# Tuning a nanobody against a phospholipid methyltransferase

A tyrosine in a target loop offers a binder both an aromatic ring to lean on and a backbone to hydrogen-bond with. Around it lie prolines, leucines and other largely nonpolar residues. This site belongs to phosphatidylethanolamine/phosphatidyl-N-methylethanolamine N-methyltransferase from Hyphomicrobiales, and our binder is a 119-residue nanobody.

Target sequence: MSSIEKRKLKALVADEVRFLRSWMGRPLTTGAVSPSGKALTKLMASFVDPGDKLPVVELGPGTGVVTQALLERGVAPGRIISIEFNPEFCTLLQRRFPGVRIVEGDAYGFSTTLKGWVDGPVSAVVSSLPLFTRPPEMRRKLIVDALDRMPAGRPFIQFSYALVPPVPAETGRFSVEHTNWVVMNLPPARVWIYRKTA

Starting nanobody: QVQLVESGGGLVQAGGSLRLSCAASGSLSNVLQMGWYRQAPGKQRELVAAIDTKGSTLYADSVKGRFTISRDNAKNTVYLQMNSLKPGDTAVYYCNLWKYRGEGLFGYWGQGTQVTVSS

Predicted structure:
Amino acid sequence: MSSIEKRKLKALVADEVRFLRSWMGRPLTTGAVSPSGKALTKLMASFVDPGDKLPVVELGPGTGVVTQALLERGVAPGRIISIEFNPEFCTLLQRRFPGVRIVEGDAYGFSTTLKGWVDGPVSAVVSSLPLFTRPPEMRRKLIVDALDRMPAGRPFIQFSYALVPPVPAETGRFSVEHTNWVVMNLPPARVWIYRKTA
Amino acid sequence: QVQLVESGGGLVQAGGSLRLSCAASGSLSNVLQMGWYRQAPGKQRELVAAIDTKGSTLYADSVKGRFTISRDNAKNTVYLQMNSLKPGDTAVYYCNLWKYRGEGLFGYWGQGTQVTVSS
Repeated sequence: MSSIEKRKLKALVADEVRFLRSWMGRPLTTGAVSPSGKALTKLMASFVDPGDKLPVVELGPGTGVVTQALLERGVAPGRIISIEFNPEFCTLLQRRFPGVRIVEGDAYGFSTTLKGWVDGPVSAVVSSLPLFTRPPEMRRKLIVDALDRMPAGRPFIQFSYALVPPVPAETGRFSVEHTNWVVMNLPPARVWIYRKTA
Repeated sequence: QVQLVESGGGLVQAGGSLRLSCAASGSLSNVLQMGWYRQAPGKQRELVAAIDTKGSTLYADSVKGRFTISRDNAKNTVYLQMNSLKPGDTAVYYCNLWKYRGEGLFGYWGQGTQVTVSS
């Protein structure tokens, strides 16, 4: 690769890193900058079964820090279908993760967006979406649509900085549980796990 | 463009009490939570307590049962009542606020107020 091509690639990556910081919803503070917690992304991936054959759907991967954690967990790239709305992130993800299927589309239109990509059940859904920026009914619809595509007991996995779940549990339909806080994040974050009841 | 003004720090004997206040002003739409962090010399900044706009709270284990966070939504002010203070509570206490701007989460910090607990 020529030195001109190397410089152009470095510039493209630097621009995408700056753009991705704002999209990923990371805190921007005066004088405070921290990388995403590796502990958080590893914790999210830990709820996914790498031995399962069913696909894993990822929502809003951004730069792919959780995508990377799924691969490090042992999830085969061909099982991962990532829905990303931003075309620049889609391009980045396709370069970073050959073999992972990147779907440019609206994650909140879950079933419509996945048409033709996933026809059957999924093993897990892993979400980096900032759910609290959307009305409660939209959050609920997304989680319900996702859980309806999964066998009972399989997880919808969501990180959040909030003190409450993005969608409350519904007796007879789905439960929600949470991990301990990942205190190395600023702010602290936790993982929320939704499961369909049998 | 959020400003946070802390008050109420100072020197107190072990076993004593202090009440910290933090008034928020500026662009206060889409606030997720406000809270208090502390940082002792040579240690990392740690969460003390957080409260959301509906009154749900979170406390660090080290202060649970001794500290109480509360909120006055009309004044955009949060309070930290600190009881049964110990020398280990000595730190700079920072008010903070987390809010969304679009899909991004943004954090804002006060300048900090010193709390010193003497034995």

All structures here are computed, and each effect on binding is a prediction model's judgment of the interface, not a measurement. Numbering runs sequentially along each chain, without an antibody scheme. Every round changes the working design, meaning the best nanobody so far.

## Round 1: G104I

The nanobody's G104, in CDR3, has no side chain and makes no steady contact with the target. Binding-wise, the G104I variant is predicted to be improved.

The new isoleucine rests against the target's A32, so the gain plausibly comes from burying nonpolar surface that glycine cannot reach. G104I enters the working design.

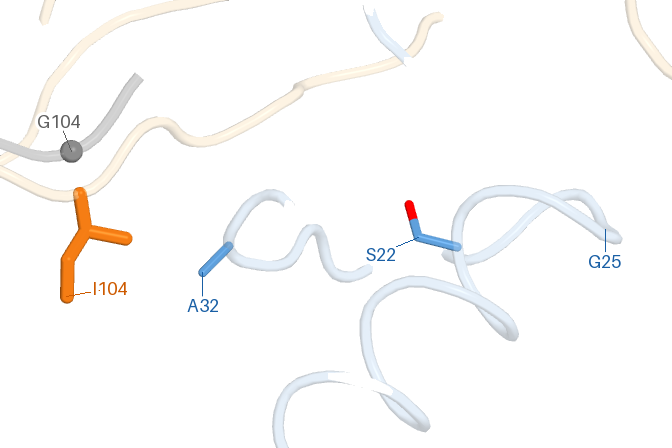
G104I beside the target's S22, G25 and A32, with the old side chain in gray, the new one in orange and target residues in blue. Dashes in these pictures mark polar contacts in a single prediction; a bond that most other predictions lack is treated as absent in the text.

## Round 2: Q33L

In CDR1, the nanobody's Q33 hydrogen-bonds to the backbone of the target's Y161. By the model's reckoning, the Q33L variant is about as good a binder as the working design.

Leucine gives up that bond but meets the target's L163, and the two effects may roughly cancel. Q33 stays.

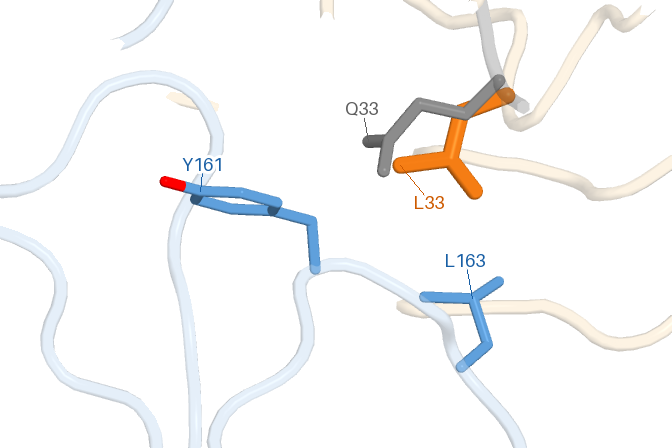
Q33L with the target's Y161 and L163.

## Round 3: S56T/W98E/F106Q

The nanobody's S56, in CDR2, touches the target's L163. In CDR3, W98 lies against the target's V33, L186 and P187, and F106 against its G31 and A32. S56T/W98E/F106Q is likely a major setback for predicted binding.

The nanobody shifts position. T56 meets the target's V164, E98 keeps only P187, and Q106 finds no steady partner. The nanobody's L105 and G107 also lose backbone hydrogen bonds to the target's V33 and G31, respectively. Replacing aromatic rings with charged or polar groups probably suits this greasy surface poorly, though no single change can be blamed. All three are dropped.

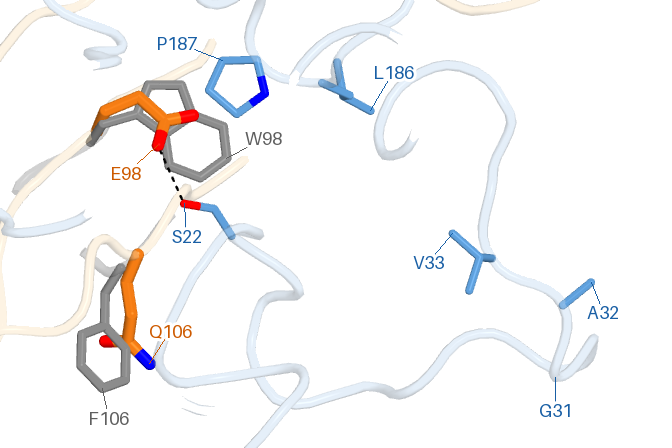
W98E and F106Q among the target's G31, A32, V33, L186 and P187.

## Round 4: S56T/L58N/F106L

The nanobody's S56 touches the target's L163, its CDR2 neighbor L58 touches L163, W181 and P188, and F106 touches G31 and A32. In binding terms, the S56T/L58N/F106L variant is predicted to be improved.

T56 now spans the target's L163 and V164, N58 lies against W181 and hydrogen-bonds to it, and L106 keeps A32. The framework's W109 also reaches the target's L28. Threonine's extra methyl and asparagine's amide both look well matched to their partners, but the credit belongs to the set. All three carry forward.

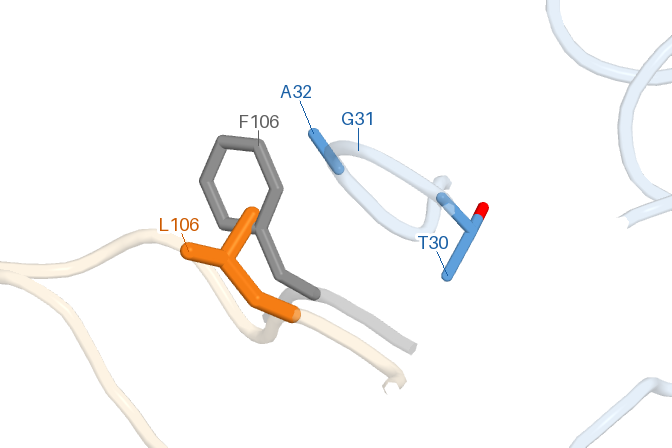
F106L beside the target's T30, G31 and A32.

## Round 5: Q33L

In the updated working design, the nanobody's Q33 both bonds to the target's Y161 backbone and touches L163. By the model's reckoning, Q33L now makes a far weaker binder.

The model cannot place this variant with confidence. Perhaps leucine has less to offer now that glutamine already reaches the target's L163, although that hardly explains so large a drop. A change that is neutral in one background can be costly in another. Q33 stays.

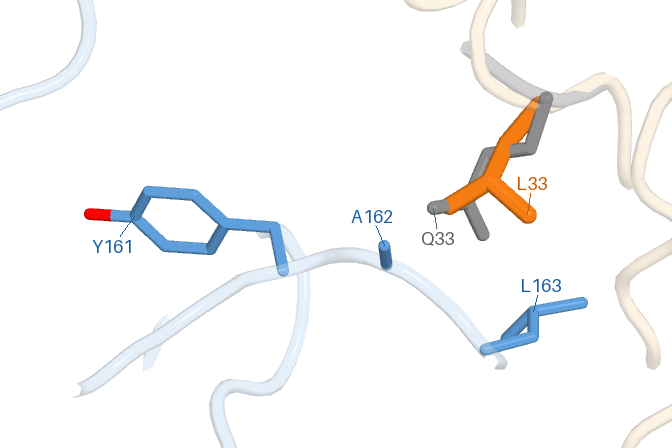
Q33L laid onto the earlier design's pose, near the target's Y161, A162 and L163.

## Round 6: K54G

The nanobody's K54, in CDR2, has no steady partner on the target. K54G is likely an improvement in predicted binding.

Glycine has no partner either, but the nanobody's nearby D52 now touches the target's L163. Since glycine allows backbone angles that other residues disfavor, it may let the loop settle closer. K54G joins the working design.

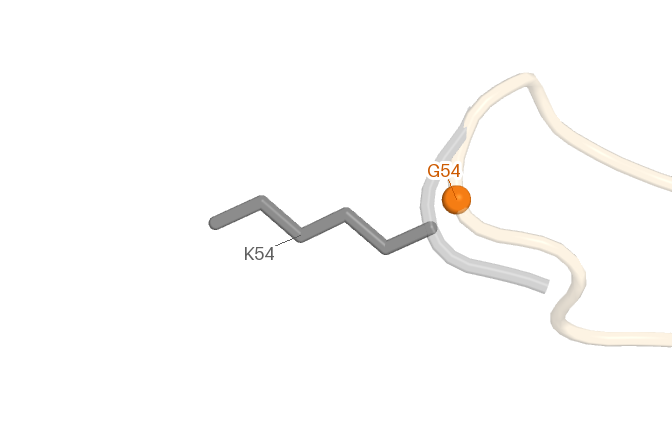
K54G, with no target residue close enough to be drawn.

## Round 7: L105V

In CDR3, the nanobody's L105 packs against the target's Y161 and P187. Binding-wise, the L105V variant is predicted to be severely impaired.

No reliable binding arrangement emerges. Valine is shorter and branches right beside the backbone, so it may fit these two rings poorly despite being nonpolar. L105 stays.

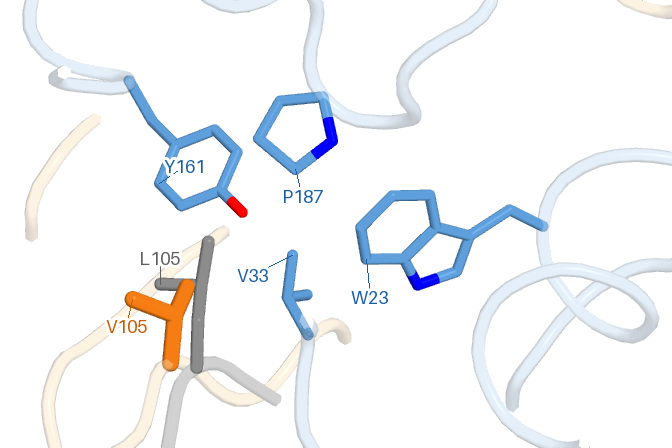
L105V among the target's W23, V33, Y161 and P187.

## Round 8: L32V/I51P/I104R

The nanobody's L32, in CDR1, lies against the target's Y161 and A162. I51, in CDR2, only grazes L163, and I104 by now rests on the target's F19. The model reckons the L32V/I51P/I104R variant a much weaker binder than the working design.

Its position on the target is uncertain. A shortened side chain, a proline in a strand and a charge at a nonpolar contact are all plausible causes, and this round cannot separate them. None is kept.

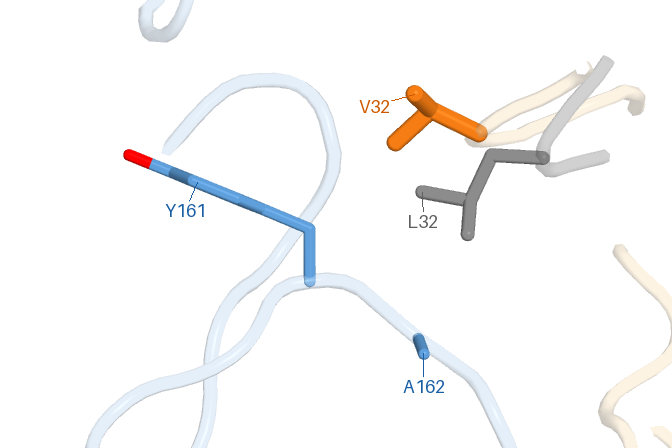
L32V laid onto the earlier design's pose, beside the target's Y161 and A162.

## Round 9: L32V

Here the nanobody's L32, partner of the target's Y161 and A162, changes alone. L32V is likely a large setback for modelled binding.

Again the model finds no convincing placement. This change is thus enough for a loss like that of round 8, although that does not clear the other two. Leucine's shape seems to matter beyond its greasiness, and it stays.

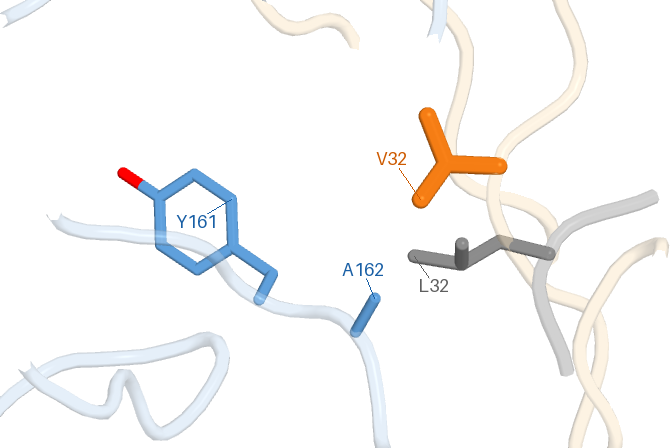
L32V with the target's Y161 and A162.

## Round 10: L32P/W98S/Y100L

The nanobody's L32 touches the target's Y161 and A162, W98 covers L186 and P187, and Y100, in CDR3, meets P130 and T133. For binding, the L32P/W98S/Y100L variant is predicted to be badly impaired.

The variant has no dependable docked position. Three packing side chains shrink together, which probably removes too much contact surface, though their shares are unknown. The set is discarded.

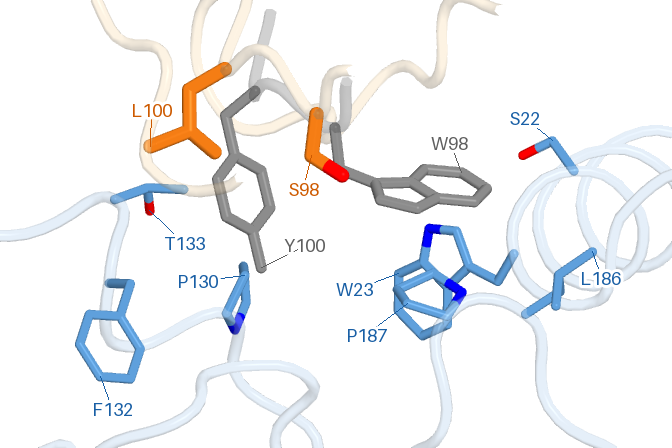
Y100L and W98S laid onto the earlier design's pose, near the target's P130, T133, L186 and P187.

## Round 11: W98L

The broad ring system of the nanobody's W98 spans the target's L186 and P187. By the model's reckoning, the W98L variant is a weaker binder than the working design.

L98 keeps the target's P187 but loses L186, and the nanobody's L32 slips off Y161. Tryptophan's bulk therefore seems to support neighboring contacts as well as its own. W98 stays.

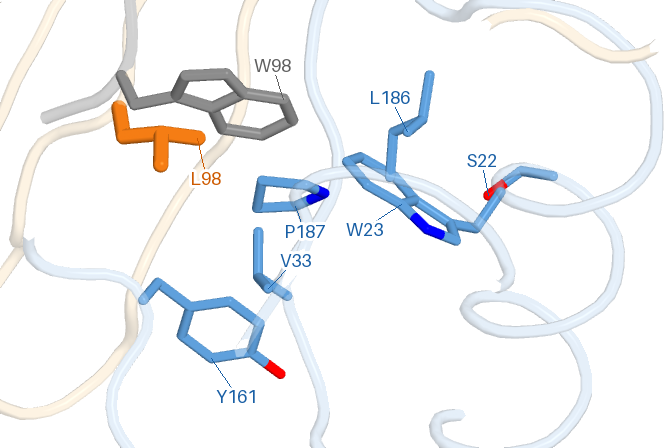
W98L among the target's W23, Y161, L186 and P187.

## Round 12: Y100R/I104V/L105P

These changes all fall in CDR3, where Y100 touches the target's P130 and T133, I104 touches F19, and L105 touches Y161 and P187. Y100R/I104V/L105P is likely a severe setback for computed binding.

The model cannot settle on a complex. Proline may distort the loop, and arginine brings a positive charge near the target's R134, but neither explanation is tested alone. The working design is unchanged.

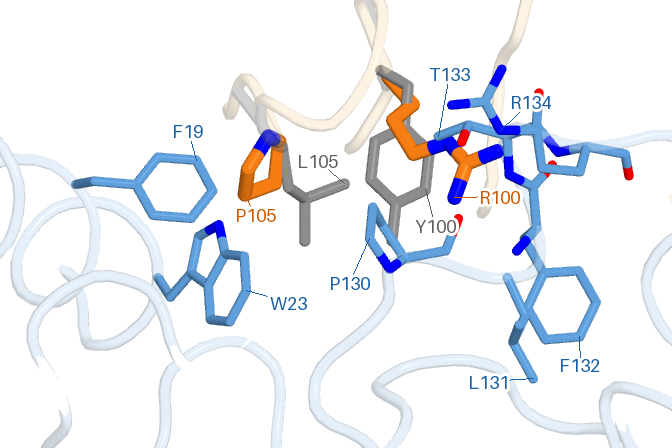
L105P and Y100R laid onto the earlier design's pose, near the target's F19, P130, T133 and R134.

## Round 13: L105I

The nanobody's L105, against the target's Y161 and P187, is swapped for its isomer. Binding-wise, the L105I variant is predicted to be heavily impaired.

No trustworthy placement results. Isoleucine matches leucine in size but, like valine, branches at the beta carbon. Together with round 7, this suggests that the position selects for shape. Leucine remains.

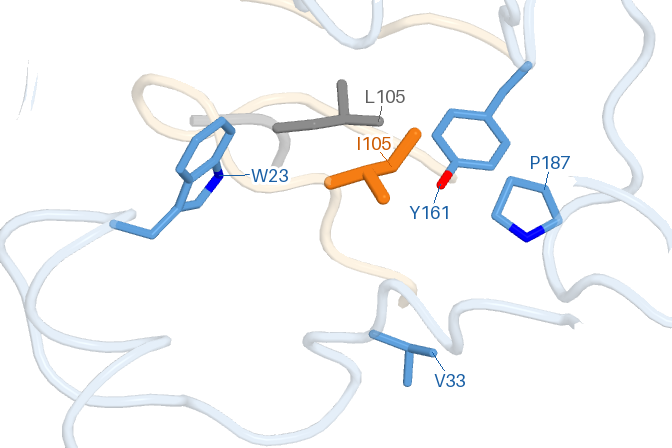
L105I among the target's W23, V33, Y161 and P187.

## Round 14: N58V/I104Y/L105A

The nanobody's N58 lies against the target's W181, I104 against F19, and L105 against Y161 and P187. As the model sees it, the N58V/I104Y/L105A variant binds far more weakly than the working design.

Where it would sit is unclear. Given rounds 7 and 13, trimming L105 to alanine is a natural suspect, so we learn little about the other two changes. None carries forward.

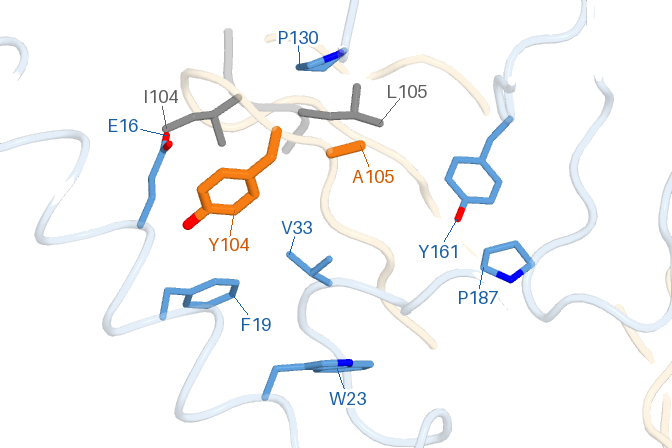
L105A and I104Y near the target's F19, W23, Y161 and P187.

## Round 15: L32F

An aromatic ring replaces the nanobody's L32, which contacts the target's Y161 and A162. L32F is likely a major setback for predicted binding.

The model offers no firm binding geometry. With the smaller valine and the larger phenylalanine both disfavored, this spot appears closely fitted to leucine, which stays.

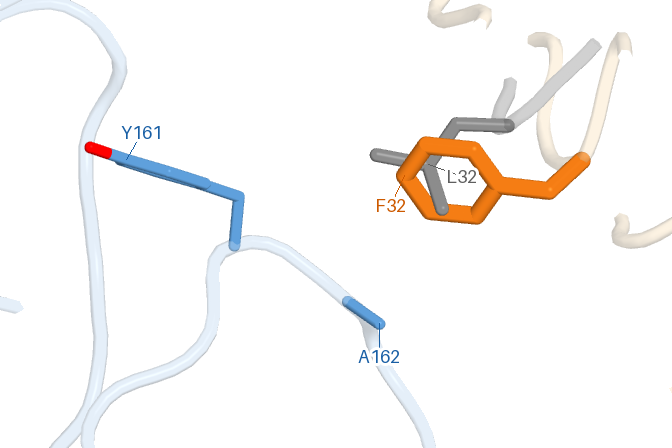
L32F beside the target's Y161 and A162.

## Round 16: Y100P

The nanobody's Y100 rests against the target's P130 and T133. In binding terms, the Y100P variant is predicted to be sharply impaired.

This variant also lacks a credible position on the target. Proline both removes the aromatic ring and restricts the CDR3 backbone, and either could be responsible. Y100 is retained.

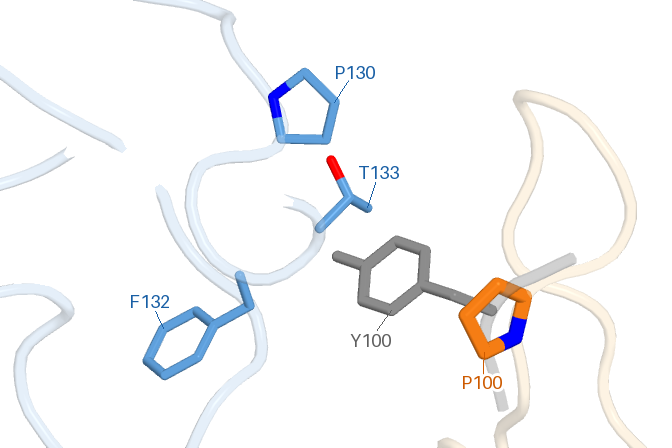
Y100P laid onto the earlier design's pose, near the target's P130, F132 and T133.

## Round 17: N58Y

The nanobody's N58 sits against the target's W181. By the model's reckoning, the N58Y variant is a weaker binder than the working design.

Tyrosine still touches W181, and the nanobody's Y108 gains a contact with the target's T30. These contacts do not explain the loss, although a compact side chain may simply fit better here. N58 stays.

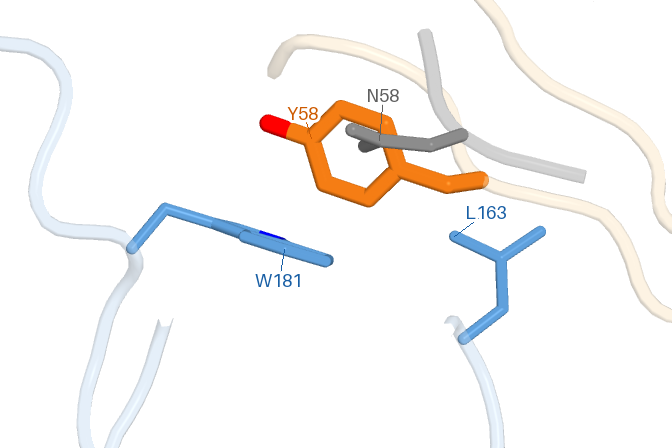
N58Y with the target's L163 and W181.

## Round 18: I51L

The nanobody's I51 just brushes the target's L163. I51L is likely a setback for modelled binding.

Leucine makes the same glancing contact, and the nanobody's Y108 again picks up the target's T30. The cause is not evident at the interface and may lie in the nanobody's own packing. I51 stays.

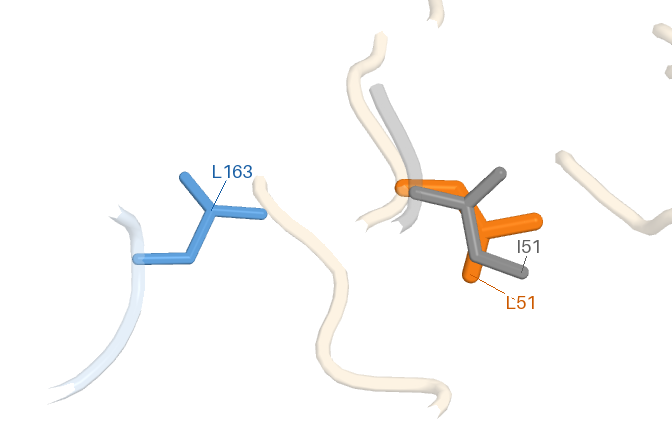
I51L beside the target's L163.

## What this target wants

The best design is the one reached in round 6, carrying K54G/S56T/L58N/G104I/F106L. Its interface is modelled with confidence, and it is predicted to bind far better than the starting nanobody.

Final nanobody: QVQLVESGGGLVQAGGSLRLSCAASGSLSNVLQMGWYRQAPGKQRELVAAIDTGGTTNYADSVKGRFTISRDNAKNTVYLQMNSLKPGDTAVYYCNLWKYRGEILLGYWGQGTQVTVSS

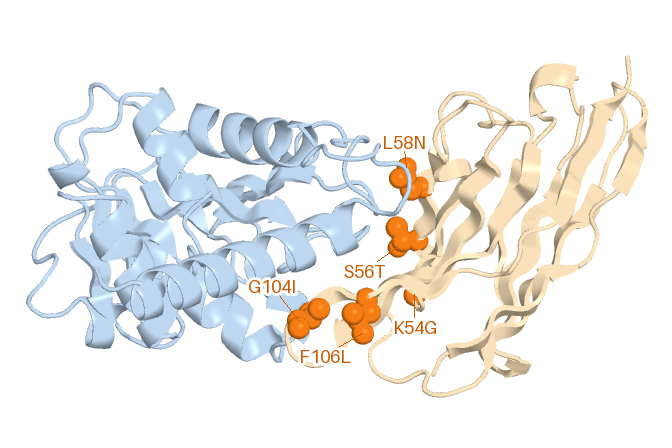
The whole final complex, with the target in pale blue, the nanobody in pale orange and the side chains that differ from the start as orange spheres.

The predictions favor closely fitted nonpolar packing around the target's Y161 and P187. On the nanobody, that means leucine at 32 and 105, tryptophan at 98, and glutamine at 33 to bond with the target's Y161 backbone. Y100 covers the target's P130 and T133. The nanobody's E103 forms a salt bridge with the target's R134, and its framework residues Y37, L47 and W109 cover L186 and P188, though none of these four was varied.

The predicted gains lie around this core: isoleucine at nanobody position 104, which ends up against the target's F19, and glycine at 54. Threonine at 56, asparagine at 58 and leucine at 106 are favored as a set, with the first two facing the target's L163, V164 and W181.

The predictions argue against reshaping either core leucine, even conservatively, and against shrinking W98 or placing proline at 100. They also disfavor leucine at 51, tyrosine at 58 and, in the later background, leucine at 33. Above all, they favor side chains whose shape matches this nonpolar surface, since greasiness alone is not enough.